Improving an antibody Fv against a HicB-like antitoxin

The target is a bacterial protein containing a HicB-like antitoxin domain. Its site spans helices, strands and loops, with hydrophobic patches bordered by charged residues.

Target: MKDVNYYDALPWEVQIERDLRKDGSIYYVARHPEFGPVSGPIGTGSTPEEALVELREARRSLIRVLLERGDSIPDPRPVKAAVS

Starting Fv: VH: EVKLHQSGAELVNPGASVKISCKAPGYTLKDLFTEWVKQRPGHGLEWIGEILIHKDYTNYNEKFKDKATFTADTSSNTAYMQLSSLTSDDSAVYYCAKLGFAYWGQGTTVTVSS VL: DIELTQSPSSMYASLGERVTITCKASQDVYNWLNWFQQKPGKSPKTLIYHSDKLEDGVPSRFSGSGSGQDYSLIISSLEFEDMGIYYCLQSNAYPATFGGGTKLELK

Modelled complex:
Amino acid sequence: MKDVNYYDALPWEVQIERDLRKDGSIYYVARHPEFGPVSGPIGTGSTPEEALVELREARRSLIRVLLERGDSIPDPRPVKAAVS
Amino acid sequence: EVKLHQSGAELVNPGASVKISCKAPGYTLKDLFTEWVKQRPGHGLEWIGEILIHKDYTNYNEKFKDKATFTADTSSNTAYMQLSSLTSDDSAVYYCAKLGFAYWGQGTTVTVSS
Amino acid sequence: DIELTQSPSSMYASLGERVTITCKASQDVYNWLNWFQQKPGKSPKTLIYHSDKLEDGVPSRFSGSGSGQDYSLIISSLEFEDMGIYYCLQSNAYPATFGGGTKLELK
């Protein structure tokens, strides 16, 4: 049976960007493009590692809700070999 | 079943401000954006923007950035939208939504009159 | 902003008819397109997400199709309770934008 742990372990694509807080300090925003650009799960943090931890928590919460509703969960984007 | 509860209808004077609340049950939805939507007769539905309650992370539709301000109370899982400098164009039903617009609040009617 | 043009803006249909409503985007939205039904005095209700995925609890007579800029909502056999206004929404790019709506009335 496919549960939260099954989907959480899939090879989701990660996109991470830097941004500025009001005080000018740098923070990071991480997301999975498979869940859509608008309203998709994100993680934020002062380091990339913090942002990724929070993204995983958001992803797990979203997957849990989708499973409870019987909604489809997207597939990870295909991995494309870029090496010679 | 998840239900979003919005604050009640508002009758306000031009130039005033109003603050609308949107409460989601439990912690299961705290990591998801709260979306805000405006509906007027003849103008359809307009996306105002979104807030991630526990991170104070917001995205505004540029059209509304000087009209709407999002805040949140993480402990109560409640999002707020403040509308300022109200005019008759702000008279509308305002909705909150979550989970990519799958869950909707019941709507809050704001009527601006003198 | 991505503009969504719904067609028709209103229509009449008979019970049992097949109904097709279209939504054309001003640029590719990569299947990040939802369909909603709204009845008078009620909140919108999601029918279709990600262009062709049926929301749980929505009758199977509803379906969605499309890609790129061109999307459709289909009701295979119209029922009385399907009267209302239908909206599309794109969530591919900020700001999210809605179509102008399609009012569906009983003939």
């Amino acid at each position: 049976m496919k549960d939260v742990n099954y989907y959480d372990a899939l090879p989701w694509e990660v996109q991470i960007e830097r941004d500025l807080r009001k005080d000018g300090s740098i923070y990071y925003v991480a997301r999975h493009p498979e869940f859509g650009p608008v309203s998709g799960p994100i993680g934020t943090g002062s380091t990339p590692e913090e942002a990724l931890v929070e993204l995983r928590e958001a992803r797990r919460s979203l997957i849990r809700v989708l499973l409870e509703r019987g909604d489809s969960i997207p597939d990870p984007r295909p991995v494309k070999a870029a090496v010679s | 079943e998840v239900k979003l509860h919005q604050s009640g209808a508002e009758l306000v004077n031009p130039g005033a401000s109003v603050k609308i609340s949107c409460k989601a049950p439990g912690y299961t939805l705290k990591d998801l954006f709260t979306e805000w939507v405006k509906q007027r007769p003849g103008h359809g539905l307009e996306w105002i923007g979104e807030i991630l309650i526990h991170k104070d992370y917001t995205n505004y539709n540029e059209k509304f950035k000087d009209k709407a301000t999002f805040t949140a109370d993480t402990s109560s899982n409640t999002a707020y939208m403040q509308l300022s400098s109200l005019t008759s164009d702000d008279s509308a039903v305002y909705y909150c939504a979550k989970l990519g617009f799958a869950y909707w609040g019941q709507g809050t009617t704001v009527t601006v009159s003198s | 902003d991505i503009e969504l043009t719904q067609s028709p803006s209103s229509m009449y249909a008979s019970l049992g008819e097949r109904v097709t409503i279209t939504c054309k985007a001003s640029q590719d939205v990569y299947n990040w397109l939802n369909w909603f039904q709204q009845k008078p005095g009620k909140s919108p209700k999601t029918l279709i997400y990600h262009s062709d995925k049926l929301e749980d609890g929505v009758p199977s007579r509803f379906s969605g199709s499309g890609s790129g800029q061109d999307y459709s909502l289909i009701i295979s056999s119209l029922e009385f309770e399907d009267m209302g206004i239908y909206y599309c929404l794109q969530s591919n790019a900020y700001p999210a934008t809605f179509g102008g709506g399609t009012k569906l009335e009983l003939k």

All structures and outcomes here come from computation, not from experiment. Numbering is sequential along each chain. Binder residues are marked VH or VL, and unmarked residues belong to the target.

1. If VH Y57M, VL W32Y and VL E55H are introduced, predicted binding weakens greatly. In the starting Fv, VH Y57 rests on V29 and I42, VL W32 covers E34 through P37, and VL E55 forms a salt bridge with R69. The mutant cannot be placed reliably, so which contacts it loses is unknown.

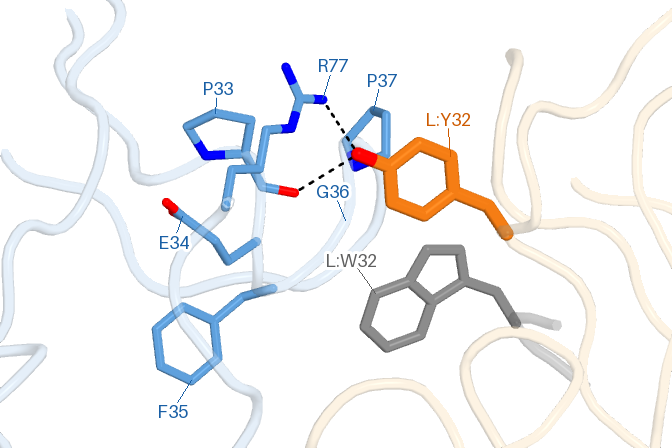
VL W32Y near target P33 through P37, with the old side chain gray, the new one orange and target residues blue. Only one of the repeated predictions is pictured each time, with dashes for its possible hydrogen bonds; the discussion ignores those that don't recur across predictions.

2. Scoring VH F33I with VL W32F suggests better binding, and this mutant becomes the parent sequence. Both side chains shrink: VH I33 keeps I42 but leaves S39, while VL F32 keeps E34 through G36 but leaves P37. The trimming may let neighbors settle closer, since VH D56 now pairs with R21, VH F101 meets V38 and VL Y94 hydrogen-bonds to R31.

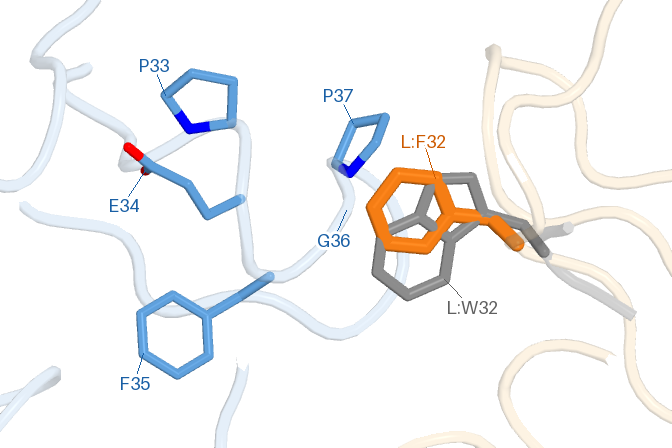
VL W32F beside target P33 through P37.

3. The thing to know about VH F101M with VL A93W is that the pair weakens the modelled interaction. VH M101 trades V38 for L62, V65 and a backbone hydrogen bond to R69, perhaps displacing VH L99, which loses V65 and R69. VL W93, despite its bulk, only grazes V38, as the alanine does.

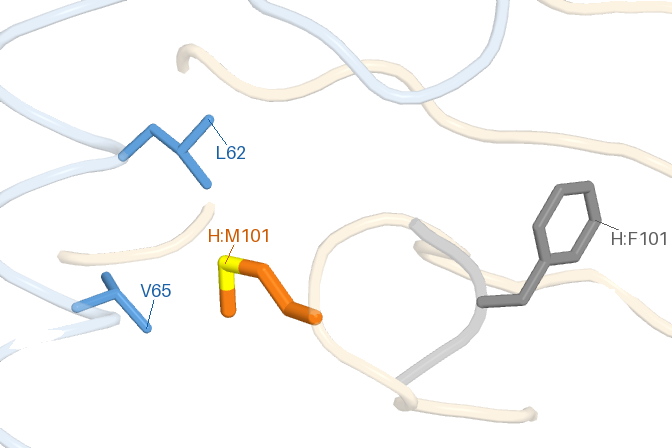
VH F101M near target L62 and V65, with the old binder overlaid on the new pose.

4. Combining VH K55R, VH Y57H and VL S91T is predicted to reduce affinity compared with the parent sequence. VH R55 keeps the E54 salt bridge, and VL T91 stays against V38. VH H57 adds contact with V29 and T44 but hydrogen-bonds to Y27 instead of R31, and VH F101 leaves V38. No single substitution can be blamed.

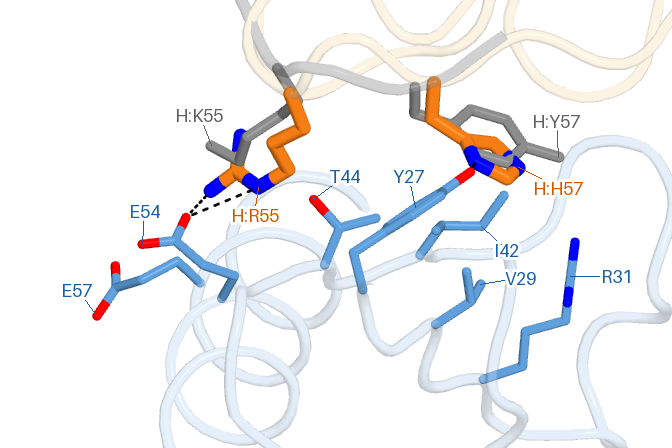
VH Y57H and VH K55R among target Y27, R31, I42 and E54.

5. If VH E50D and VL N92L are introduced, binding is expected to weaken sharply. Before and after, these positions only brush V38 and P37, respectively, so their own contacts explain little. The cost may be indirect: despite some new helix packing, VH D56 loses R21, VH F101 loses V38 and VL F32 loses E34.

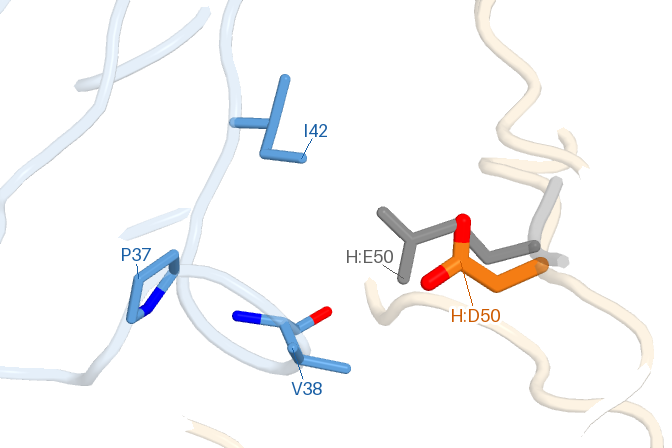
VH E50D near target P37, V38 and I42.

6. Scoring VH A102W with VL N92V suggests much poorer binding. Where the CDR-H3 alanine hardly reaches R69, tryptophan lies against L66 and D71, while VL V92 remains marginal to P37. The added bulk may disturb the fit along the helix, as VH L99 exchanges R69 for L62 and VH D31 stops packing against S61.

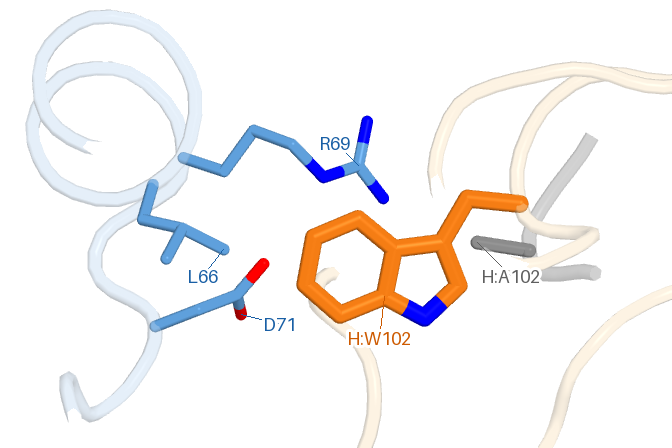
VH A102W beside target L66, R69 and D71.

7. Together, VH L29I and VH Y57F weaken the predicted interaction. VH I29 turns a glancing contact with V65 into packing against S61 and V65. VH F57 holds I42 and adds V29, but lacks the hydroxyl that bonds to R31. That polar loss may outweigh the extra packing.

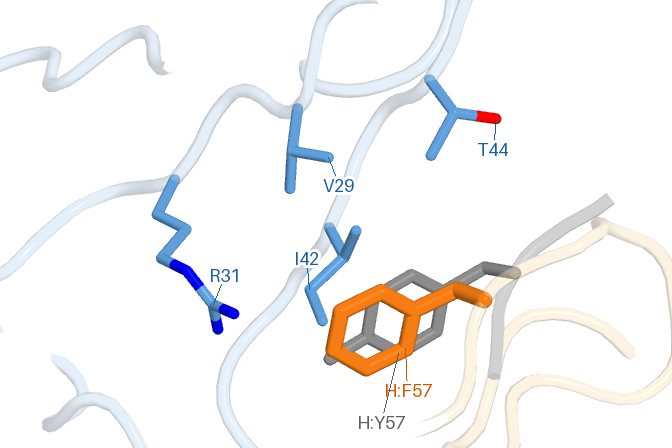
VH Y57F among target V29, R31, I42 and T44.

8. VH D31L with VL S91T is predicted to enhance affinity over the parent sequence, and both are carried forward. VH L31 gives up a hydrogen bond to S61 but lies along E57, A58 and S61, a surface that may suit a nonpolar side chain. VL T91 keeps its V38 packing and adds a backbone hydrogen bond there. VH T28 and VH L29 also engage the helix, although VH F101 leaves V38.

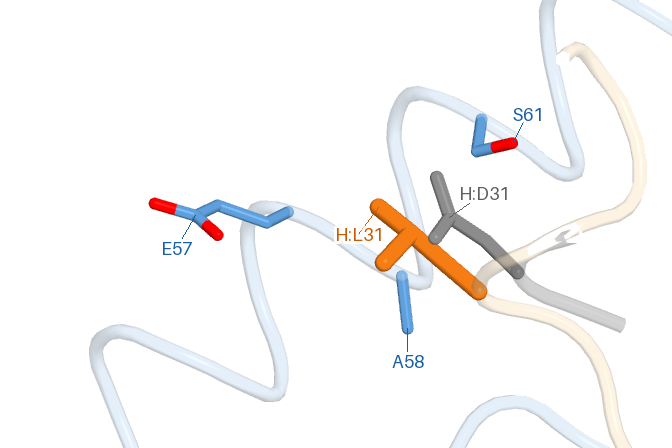
VH D31L beside target E57, A58 and S61.

9. If VL T91Y and VL A96L are introduced, predicted binding weakens. Both CDR-L3 positions still touch V38, and VL Y91 also reaches G36, but the backbone bond to V38 disappears, as does the bond from VH E35 to S39. Larger side chains may crowd this target loop.

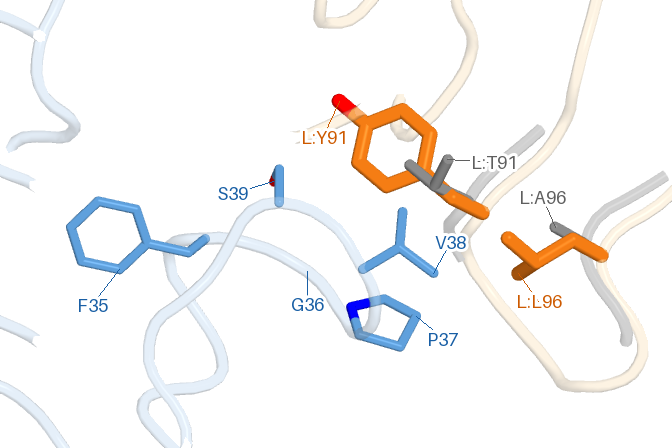
VL T91Y and VL A96L along target F35 through S39.

10. Scoring VH T28P, VH K55R and VL E55D suggests better binding, and all three join the parent sequence. VH P28 replaces a backbone bond to S61 with packing against S61, R64 and V65. VH R55 keeps the salt bridges to target E50 and E54, and its larger head group adds a hydrogen bond to the T44 backbone. VL D55 still pairs with R69, close to the like charge of D71. The individual contributions cannot be separated.

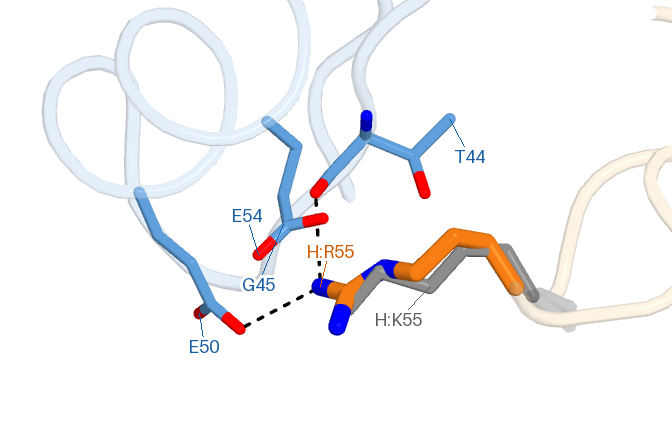
VH K55R near target T44, G45, E50 and E54.

11. The thing to know about VH Y27S with VL Y49K is that the modelled interaction stays about as strong, so neither is kept. VH S27 loses the tyrosine's hold on R64. In the framework, VL K49 swaps packing against D71 and S72, and a bond to the S72 backbone, for a D71 salt bridge. That gain may be offset by the losses and by repulsion from R69.

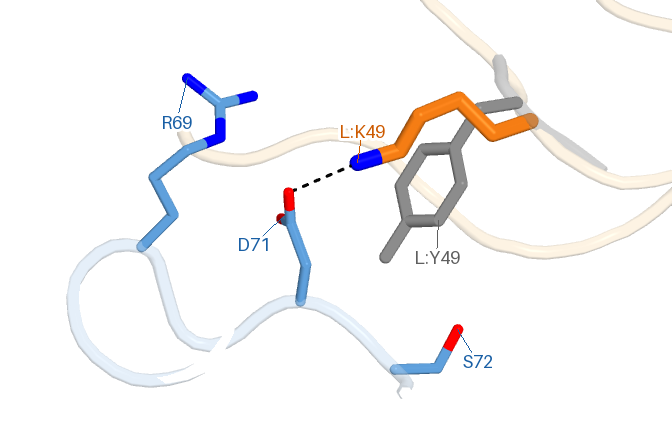
VL Y49K beside target R69, D71 and S72.

12. VH L32I with VL T91D, compared with the parent sequence, is predicted to reduce affinity greatly. VH I32 loses L62 and scarcely reaches S61. VL D91 bonds to S39 instead of the V38 backbone, while VH E35 loses S39. Both the altered branching and a charge against nonpolar V38 are plausible costs.

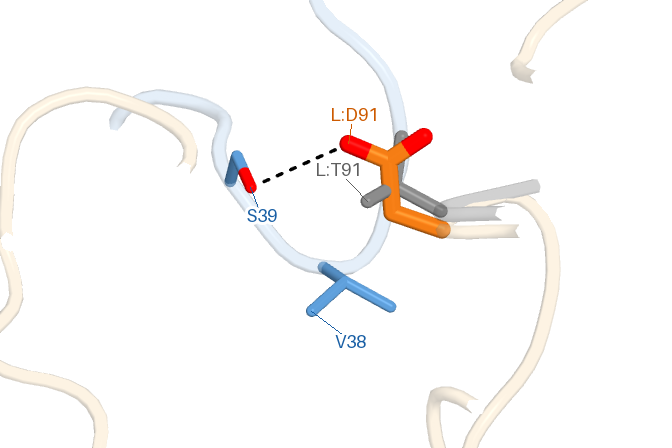
VL T91D beside target V38 and S39.

13. If VH L99F and VL Y94N are introduced, expected binding falls steeply. In the parent sequence, VH L99 sits against V65 and R69, while VL Y94 covers R31, P37 and V38 and hydrogen-bonds to the first two. Phenylalanine may be too bulky or asparagine too short, but there is no dependable model of this complex to check.

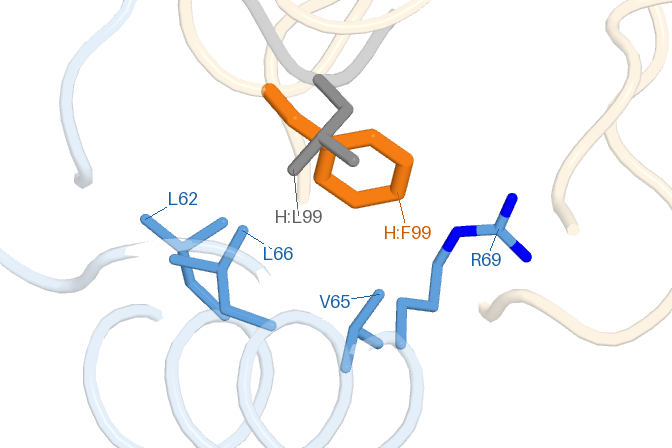
VH L99F near target L62, V65, L66 and R69.

14. Scoring VH R55K, VH Y57K and VL F32W suggests far poorer binding. Two substitutions restore starting residues, facing E54 and the F35 region. VH K57 replaces a ring lying on V29, I42 and T44 with a positive charge that R31 could repel. This remains a guess, because the mutant's placement is uncertain.

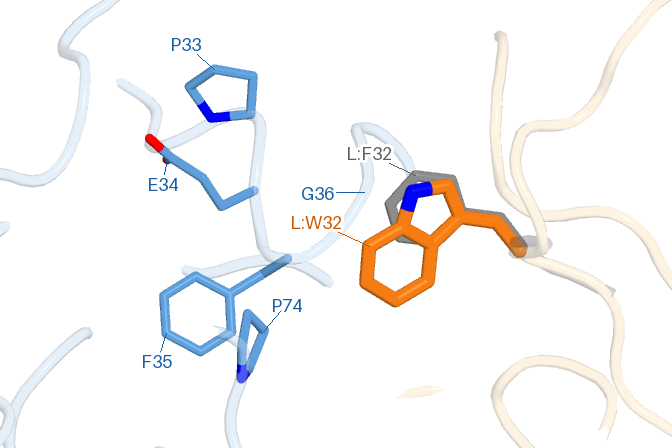
VL F32W near target P33 through G36, with the mutant overlaid on the earlier design's pose.

15. VH I33P with VH Y57H leaves predicted binding essentially unchanged, and the parent sequence stands. VH P33 shifts from I42 to S39 and G40. VH H57 keeps V29, I42 and T44, bonding to target Y27 instead of R31. New contacts with V38 and S39 may balance lost polar links, including the R21 salt bridge.

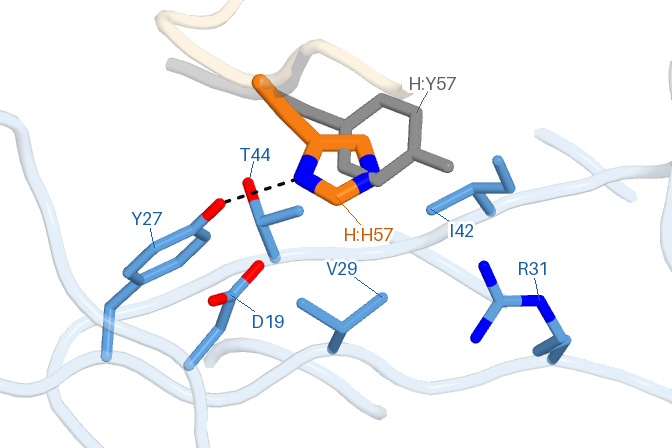
VH Y57H among target Y27, V29, R31, I42 and T44.

The best design is mutant 10, predicted to bind far better than the start. It carries VH T28P, VH D31L, VH F33I, VH K55R, VL W32F, VL E55D and VL S91T.

Final Fv: VH: EVKLHQSGAELVNPGASVKISCKAPGYPLKLLITEWVKQRPGHGLEWIGEILIHRDYTNYNEKFKDKATFTADTSSNTAYMQLSSLTSDDSAVYYCAKLGFAYWGQGTTVTVSS VL: DIELTQSPSSMYASLGERVTITCKASQDVYNFLNWFQQKPGKSPKTLIYHSDKLDDGVPSRFSGSGSGQDYSLIISSLEFEDMGIYYCLQTNAYPATFGGGTKLELK

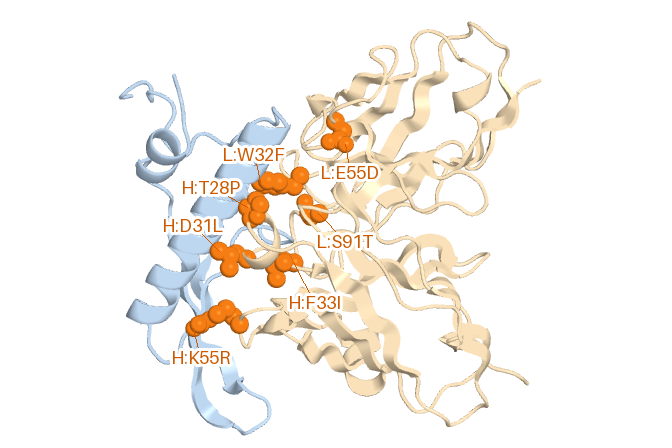
The final complex, with the target pale blue, the binder pale orange and side chains that differ from the start as orange spheres.

Because the substitutions come in groups, preferences at single positions are inferences. Along the helix from E57 to R69, the predictions favor moderately sized nonpolar residues: VH P28, VH L29, VH L31, VH L32 and VH L99. On the strands and nearby I42, they favor VH I33 and a hydrogen-bonding ring at VH 57, preferably tyrosine, though histidine is tolerated alongside VH P33. The stretch from F35 to V38 suits VL F32, VL Y94 and a small, neutral VL T91 that permits backbone pairing. Complementary charges complete the site: VH R55 for target E50 and E54, VH D56 for R21, and VL D55 for R69.

The predictions disfavor combinations that add bulk to CDR-H3 or CDR-L3, put a charge against V38, remove the polar ring at VH 57, or make VL N92 hydrophobic. Extra packing is a poor guide when it displaces existing contacts.